Client: The target is the Hedgehog/Intein (Hint) domain-containing protein from Pseudooceanicola marinus: MHPEYAKSYPARNSSGARHAAVIPSDSTDLPVRPRALYVGTGGDLALRDAAGVVAIRRNVAAGTEIAFEAVRVMATGTTASDILAIW

The starting nanobody, numbered sequentially along its chain, is: QVQLVESGGGLVQAGGTLKLSCAASGSLSDFDILAWYRQAPGKQRELVASIKSNGGTRYADSVKGRFTISKDNAENTLYLRMNSLKPEDTAVYYCKAARIRDGKLYEYWGQGTQVTVSS

The two are predicted to dock like this:
């Protein structure tokens, strides 16, 4: 790879695994844009995307990791719990 | 067009109990979440308690152990039982119902009921 490409693509996939507990909210965006969400206790998961669209993922199994850059985890429509944002 | 009407507010002495009611014009089962919020003068409106469609509840730390949210689907009524009231619980209390339909969040609010707790 050309050295200039290496400088132009900082190691965003090398940012280290970080995570934090999510408190679902209808009014507050996640403080950090996650690479994924982990669901500890299964249920429905309502997510808002960057376009402002809210959709409910039904019956998300416990232990599921969802690769989605959610802007917000909605309180409305979310029955899953023990949710971690991963980035 | 969902209408929510709160009642049961009033003046009460510290240590007292009140039970707030919120009557809905439609079925409570149509909502993804039901909640009580409150707003004291000069403060932002804050979540007090919520109950989700699966029965899961959440409480603000300041009311945990003292307040209980519940609902009665047969009466289409949401309740907030408030025990061990403190002057800092003085606020207008609002009922909220919300649901997601067609990619959008719909929120419905009552007009509020005043709760005043005297020392």
């Amino acid at each position: 790879m050309h050295p200039e490409y290496a400088k132009s693509y900082p190691a965003r996939n090398s940012s280290g695994a970080r995570h934090a507990a999510v408190i679902p909210s209808d009014s507050t965006d996640l403080p950090v844009r996650p690479r994924a969400l982990y669901v500890g206790t299964g249920g429905d998961l309502a997510l808002r995307d960057a376009a402002g669209v809210v959709a409910i993922r039904r019956n998300v199994a416990a232990g599921t990791e969802i690769a989605f850059e959610a802007v917000r985890v909605m309180a409305t429509g979310t029955t899953a719990s023990d949710i971690l944002a991963i980035w | 067009q969902v209408q929510l009407v709160e009642s049961g507010g009033g003046l009460v002495q510290a240590g007292g109990t009140l039970k707030l009611s919120c009557a809905a014009s439609g079925s409570l089962s149509d909502f993804d979440i039901l909640a009580w919020y409150r707003q004291a003068p000069g403060k932002q409106r804050e979540l007090v308690a919520s109950i989700k469609s699966n029965g899961g509840t959440r409480y603000a730390d300041s009311v945990k152990g003292r307040f209980t949210i519940s609902k009665d689907n047969a009466e289409n009524t949401l309740y907030l039982r408030m025990n061990s009231l403190k002057p800092e619980d003085t606020a207008v209390y609002y009922c909220k119902a919300a649901r997601i339909r067609d990619g959008k969040l719909y929120e419905y609010w009552g007009q509020g009921t005043q709760v005043t707790v005297s020392s």

Consultant: All structures and binding effects here are computed predictions, untested by experiment.

Client: Is the nanobody's D32→F/R58→Q/I100→L variant predicted to bind less well than the starting design?

Consultant: Yes, weaker binding is predicted. The replacements remove charges from CDR1 and CDR2 and reshape a hydrophobic side chain in CDR3. Neither design has a reliable placement on the target, so contacts cannot explain the loss. The starting design remains the parent.

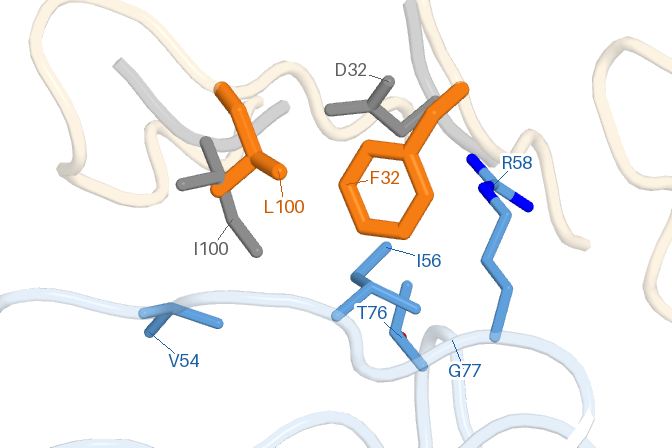
Binder I100→L and D32→F near target V54, I56 and T76, with the parent overlaid on the variant's pose, old side chains gray, new ones orange and target residues blue. Each close-up shows one of several predicted models, with close polar atoms joined by dashes; the text goes by what most predictions agree on, which may be fewer bonds.

Client: Does D32→S/R99→D/L105→I strengthen the binder's hold on the target?

Consultant: No, predicted binding gets weaker. CDR1 loses an acid, while CDR3 has a charge reversed and a leucine exchanged for its isomer. The pose stays uncertain, and so does the cause.

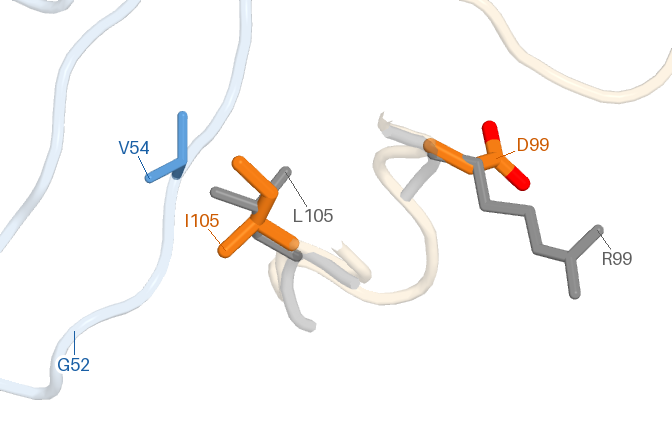
Binder L105→I and R99→D near target G52 and V54, with the parent overlaid on the variant's pose.

Client: Frankly, is R99→T/I100→D/G103→M bad news for binding?

Consultant: Yes, binding is expected to suffer. CDR3 becomes more negative and gives up a flexible glycine, but there is no dependable interface to interpret.

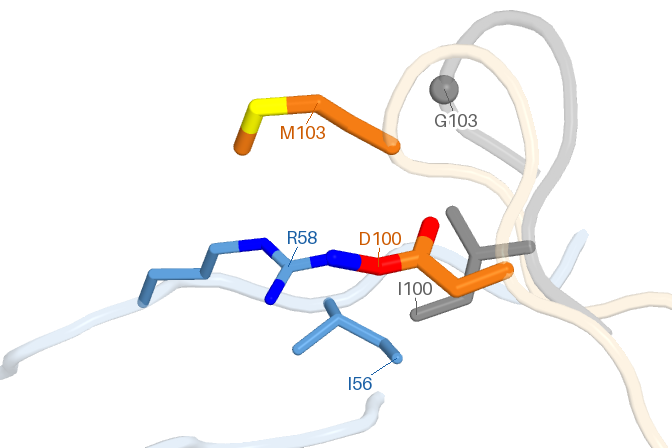
Binder I100→D and G103→M near target I56 and R58, with the parent overlaid on the variant's pose.

Client: Does the I100→N variant still hold onto the target as well as before?

Consultant: No, it is predicted to hold less well. A polar amide replaces a hydrocarbon side chain, suggesting that position 100 prefers hydrophobic character, though neither pose is trustworthy.

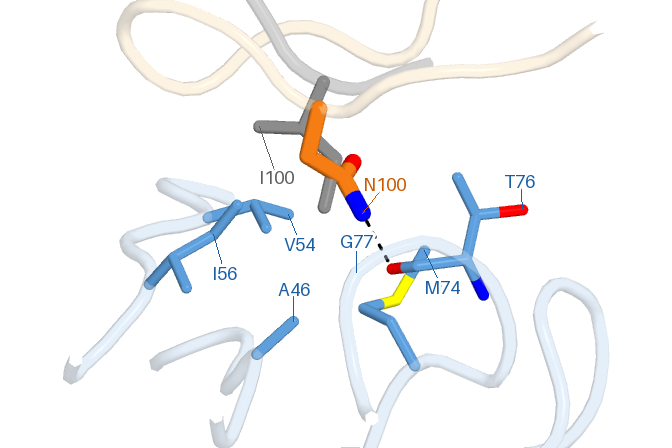
Binder I100→N near target V54, I56, M74 and T76.

Client: With K52→Y/G103→N, does the binder become less sticky toward the target?

Consultant: No, it is predicted to become stickier, and this variant becomes the parent. A credible pose now emerges. In CDR2, Y52 rests against target T79. In CDR3, N103 lies against target V53 and forms a backbone-to-backbone hydrogen bond with V54, on a target strand. The aromatic ring may offer better packing than lysine, and replacing glycine may steady the loop, but neither replacement can be credited separately.

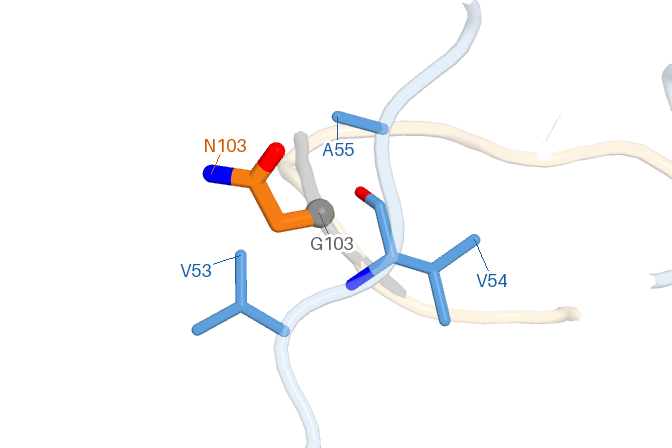
Binder G103→N beside target V53, V54 and A55.

Client: Would N54→S/K96→N/I100→T be expected to bind less well than this parent?

Consultant: Yes, much weaker binding is expected. In the parent, binder N54 touches target T79, binder K96 forms a salt bridge with target D26, and binder I100 nestles against target V54, I56 and T76. The variant has no clear placement. Losing the charge pair and some hydrophobic surface could both contribute.

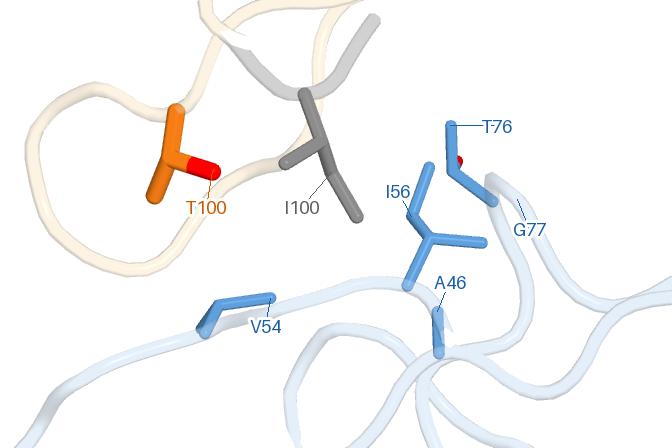
Binder I100→T near target V54, I56 and T76.

Client: Does Y52→L/N54→G/R99→A strengthen the hold?

Consultant: No, computed binding weakens, and the pose becomes uncertain. Binder Y52 and N54 both meet target T79 in the parent, whereas R99 only grazes target T76. That makes the smaller CDR2 side chains the likelier cause.

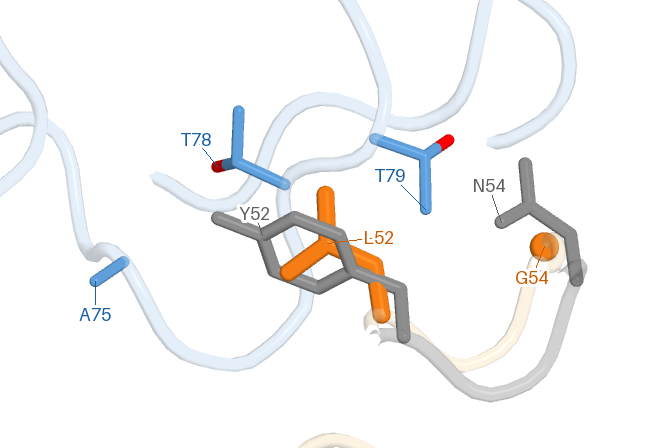
Binder Y52→L and N54→G near target A75, T78 and T79, overlaid on the parent's pose.

Client: Plainly put, is D32→L bad news for binding?

Consultant: Yes, predicted binding suffers badly. The parent's D32, in CDR1, sits against target T76, while the variant cannot be placed reliably. Leucine is roughly similar in size, so the aspartate's polarity or charge may matter here.

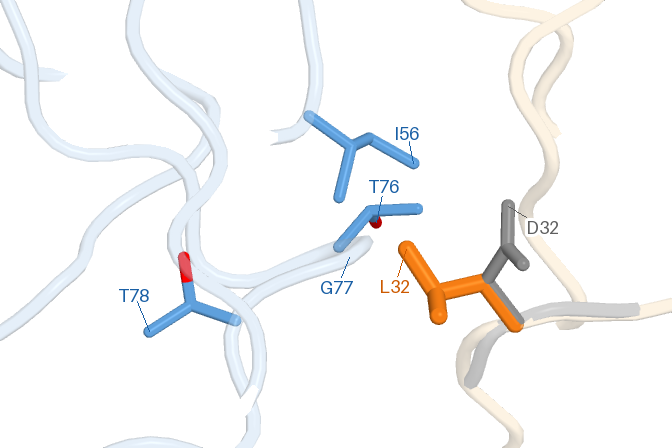
Binder D32→L near target T76, G77 and T78, overlaid on the parent's pose.

Client: Does the Y52→I/N103→G variant hold on as well as the parent?

Consultant: No, its modelled hold is weaker, with no settled pose. It loses the ring that meets target T79 and restores glycine opposite target V53 and V54. Glycine can still make backbone hydrogen bonds, but its flexibility may make that pairing harder to maintain.

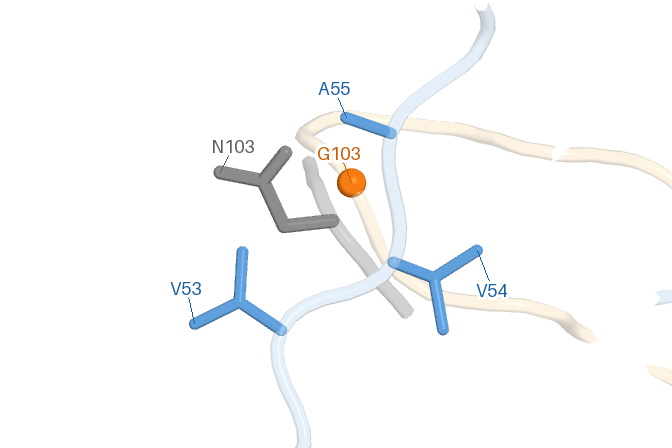
Binder N103→G beside target V53, V54 and A55, overlaid on the parent's pose.

Client: With N54→I, does the binder become less sticky?

Consultant: Yes, far less sticky in the prediction. The parent's N54 contacts target T79, and with isoleucine the binding geometry is unresolved. A branched, nonpolar side chain may suit either the CDR2 turn or this threonine-rich target loop poorly.

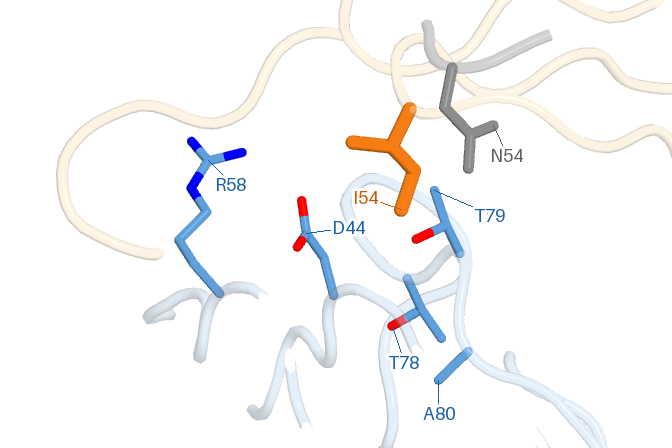
Binder N54→I near target T78, T79 and A80, overlaid on the parent's pose.

Client: Is I100→N/N103→F/E107→H predicted to bind less well than the parent?

Consultant: Yes, far weaker binding is expected, without a convincing pose. Binder E107 lies near target D26, so removing its negative charge could ease repulsion. Any such benefit seems outweighed by making position 100 polar beside target V54 and I56, or by adding a bulky ring near target V53.

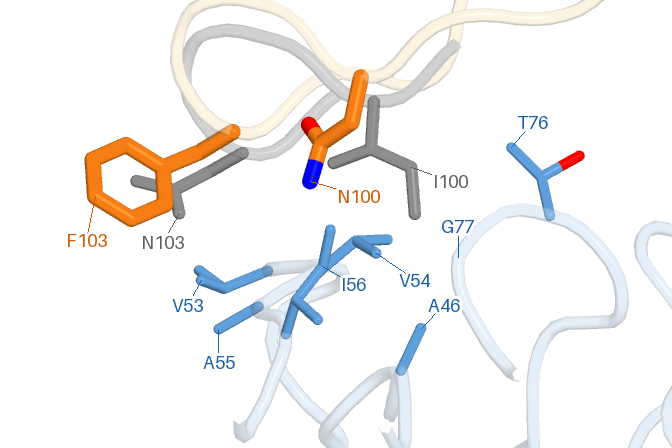
Binder N103→F and I100→N near target V53, V54 and I56, overlaid on the parent's pose.

Client: Does N54→T/I100→Q/N103→Y tighten the binder's grip?

Consultant: No, predicted binding falls sharply. The parent's contacts with target T79, the V54 and I56 patch, and V53 all involve these positions, and no reliable arrangement replaces them. Another polar residue at 100 is a plausible culprit, though its effect is not isolated.

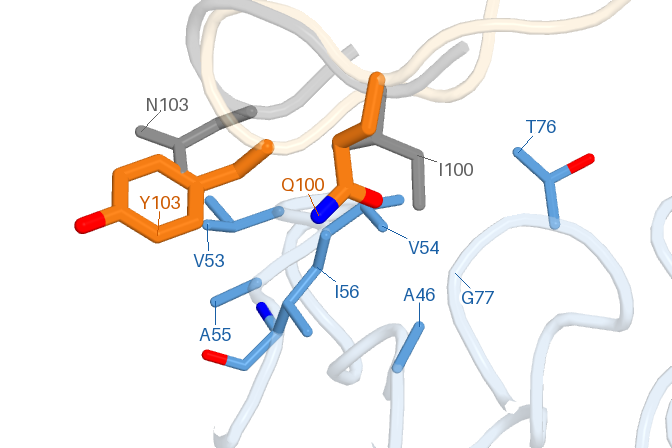
Binder I100→Q and N103→Y near target V53, V54 and I56, overlaid on the parent's pose.

Client: Frankly, is R58→K/I100→Y bad news?

Consultant: Yes, modelled binding suffers greatly, and the placement is doubtful. Binder R58 only brushes target P24 in the parent, and lysine keeps its charge. Suspicion falls more on tyrosine, which may be too large for the space I100 fills against target V54, I56 and T76.

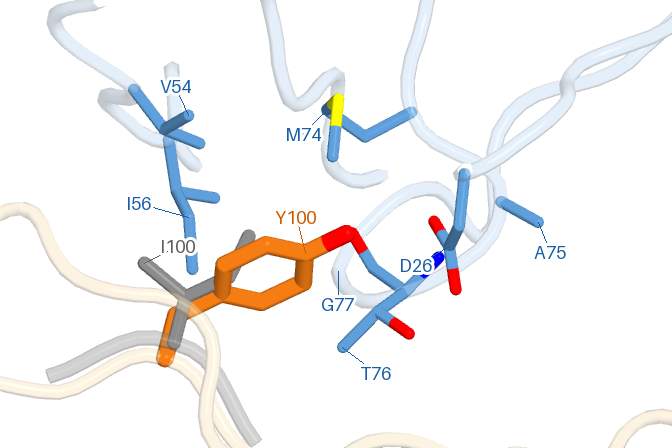
Binder I100→Y near target V54, I56 and T76, overlaid on the parent's pose.

Client: Does Y52→R/I100→S still hold the target as well as before?

Consultant: No, it is predicted to hold much less well. A flexible cation replaces the ring at target T79, and a small hydroxyl side chain replaces the isoleucine on the hydrophobic patch. Both contacts probably suffer, though the new pose is too uncertain to tell.

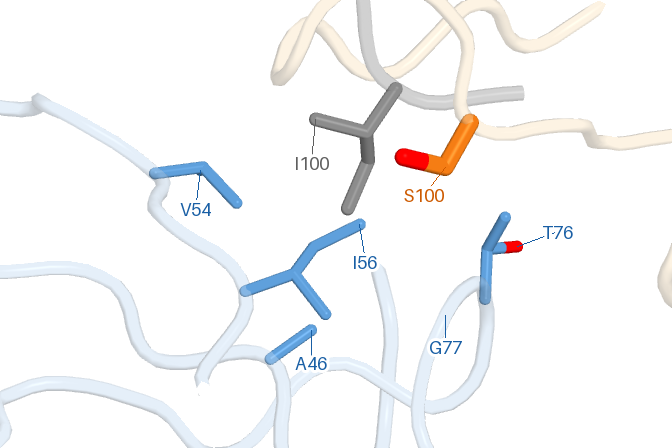
Binder I100→S near target V54, I56 and T76.

Client: With I33→L/R99→P, is the binder less sticky?

Consultant: Yes, it is expected to be much less sticky, with no well-defined pose. In the parent, I33 of CDR1 leans on target T76, which R99 scarcely reaches. Proline restricts the backbone and may distort CDR3 just before I100, although leucine's different branching could also matter.

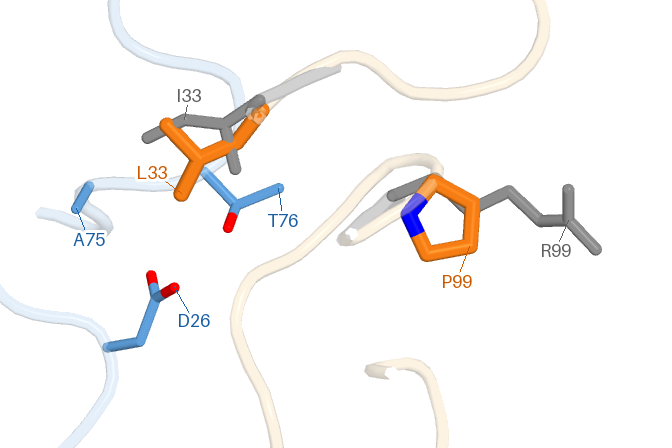
Binder I33→L and R99→P near target D26, A75 and T76, overlaid on the parent's pose.

Client: Would weaker binding be expected from N103→S/L105→D?

Consultant: Yes, a large loss is predicted, and the pose is undetermined. The parent's L105 fits against target D26, M74 and T76. Aspartate would remove hydrophobic surface and bring a negative charge toward D26, while serine at 103 may offer target V53 less contact.

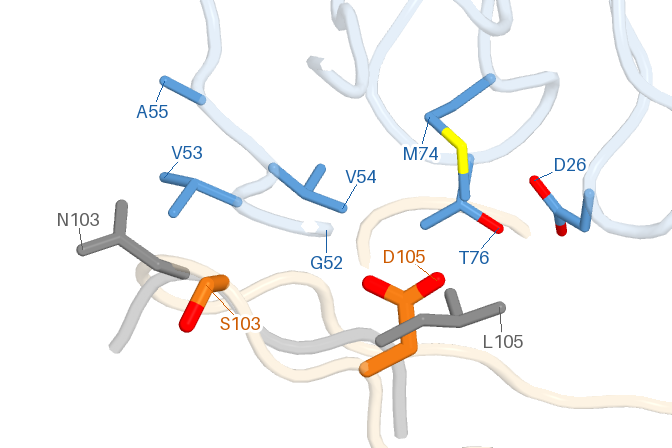
Binder L105→D and N103→S near target D26, V53, M74 and T76, overlaid on the parent's pose.

Client: Does Y52→E strengthen the hold?

Consultant: No, computed binding gets far weaker, and the binder loses its clear placement. This single replacement suggests that a charged carboxylate is a poor substitute for a broad aromatic surface against target T79.

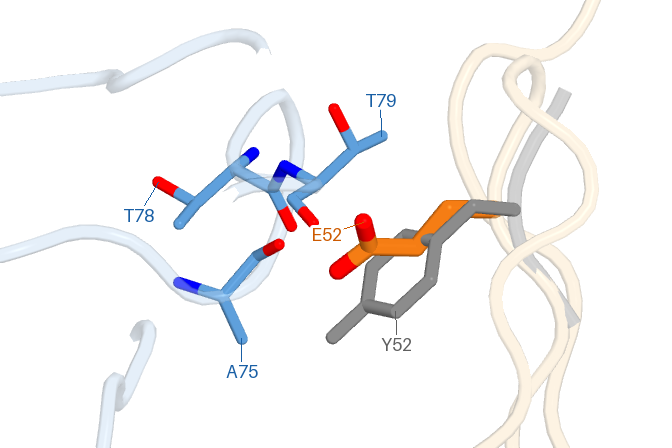
Binder Y52→E near target A75, T78 and T79, overlaid on the parent's pose.

Client: Plainly put, is I33→R bad news for binding?

Consultant: No, good news: predicted binding rises greatly, and this variant becomes the parent. Where I33 meets only target T76, R33 keeps that contact, adds target A75 and forms a salt bridge with target D26. Arginine's long stem apparently preserves packing while its charged tip reaches the acid. Binder Y52 also gains a hydrogen bond to the backbone of target A75.

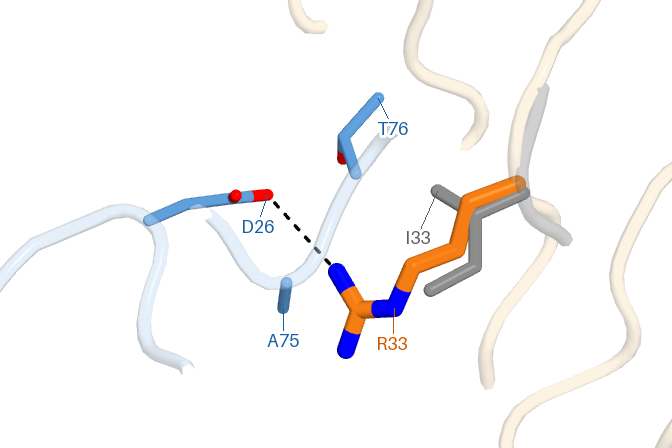
Binder I33→R beside target D26, A75 and T76.

Client: Does G56→I/R99→A/K104→R hold on as well as this parent?

Consultant: Yes, and even better in the prediction, so these replacements are kept. In CDR2, I56 just brushes target T79, where glycine has no steady contact. Binder positions 99 and 104 only graze target T76 and V54, respectively, before and after. These light contacts explain little, but binder Y52 gains a hydrogen bond to the backbone of target T78, so the benefit may be indirect.

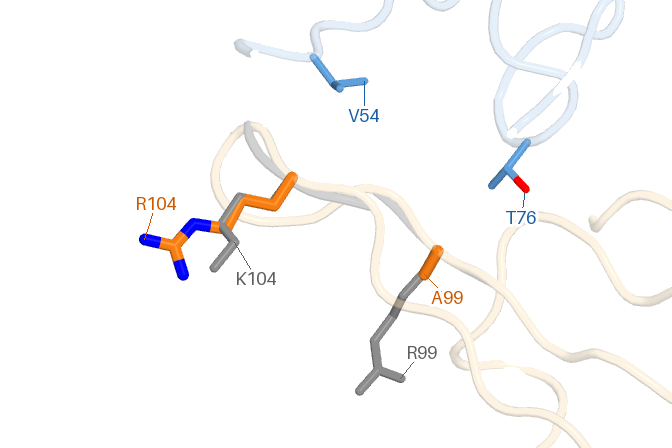
Binder R99→A and K104→R near target V54 and T76.

Client: Which design comes out best overall?

Consultant: The one carrying I33→R/K52→Y/G56→I/R99→A/G103→N/K104→R. It has a confidently modelled interface and is predicted to bind far better than the starting nanobody: QVQLVESGGGLVQAGGTLKLSCAASGSLSDFDRLAWYRQAPGKQRELVASIYSNGITRYADSVKGRFTISKDNAENTLYLRMNSLKPEDTAVYYCKAAAIRDNRLYEYWGQGTQVTVSS

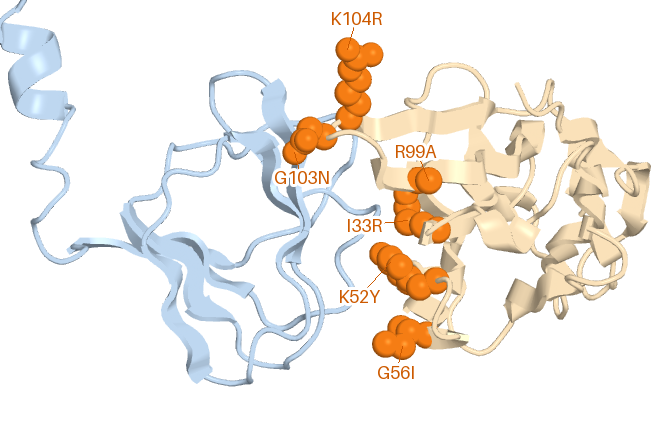
The whole final complex, with the target pale blue, the binder pale orange and side chains that differ from the start as orange spheres.

Client: What does this target want from a binder?

Consultant: The predictions favor positive charge around target D26, supplied by binder R33 and K96. Binder E107 remains near that acid, but its replacement is never examined alone.

They also favor aliphatic side chains around target T76. Binder A98, I100 and L105 all rest on it, with I100 extending to target V54 and I56, and L105 to target M74 and D26. Alongside, binder N103 touches target V53 and pairs its backbone with V54.

The target's loop from A75 to A80 appears to suit side chains that both pack and donate hydrogen bonds. Binder Y52 bonds to the backbone of target A75 and T78, binder R58 bonds to that of T78, T79 and A80, and both lie against T79.

The clearest things to avoid in the binder, judging by predictions for single replacements, are leucine at 32, glutamate at 52, isoleucine at 54 and asparagine at 100. Combined variants argue more tentatively against other polar or bulky residues at 100, aromatic rings at 103, proline at 99, an acid at 105 and losing the positive charge at 96.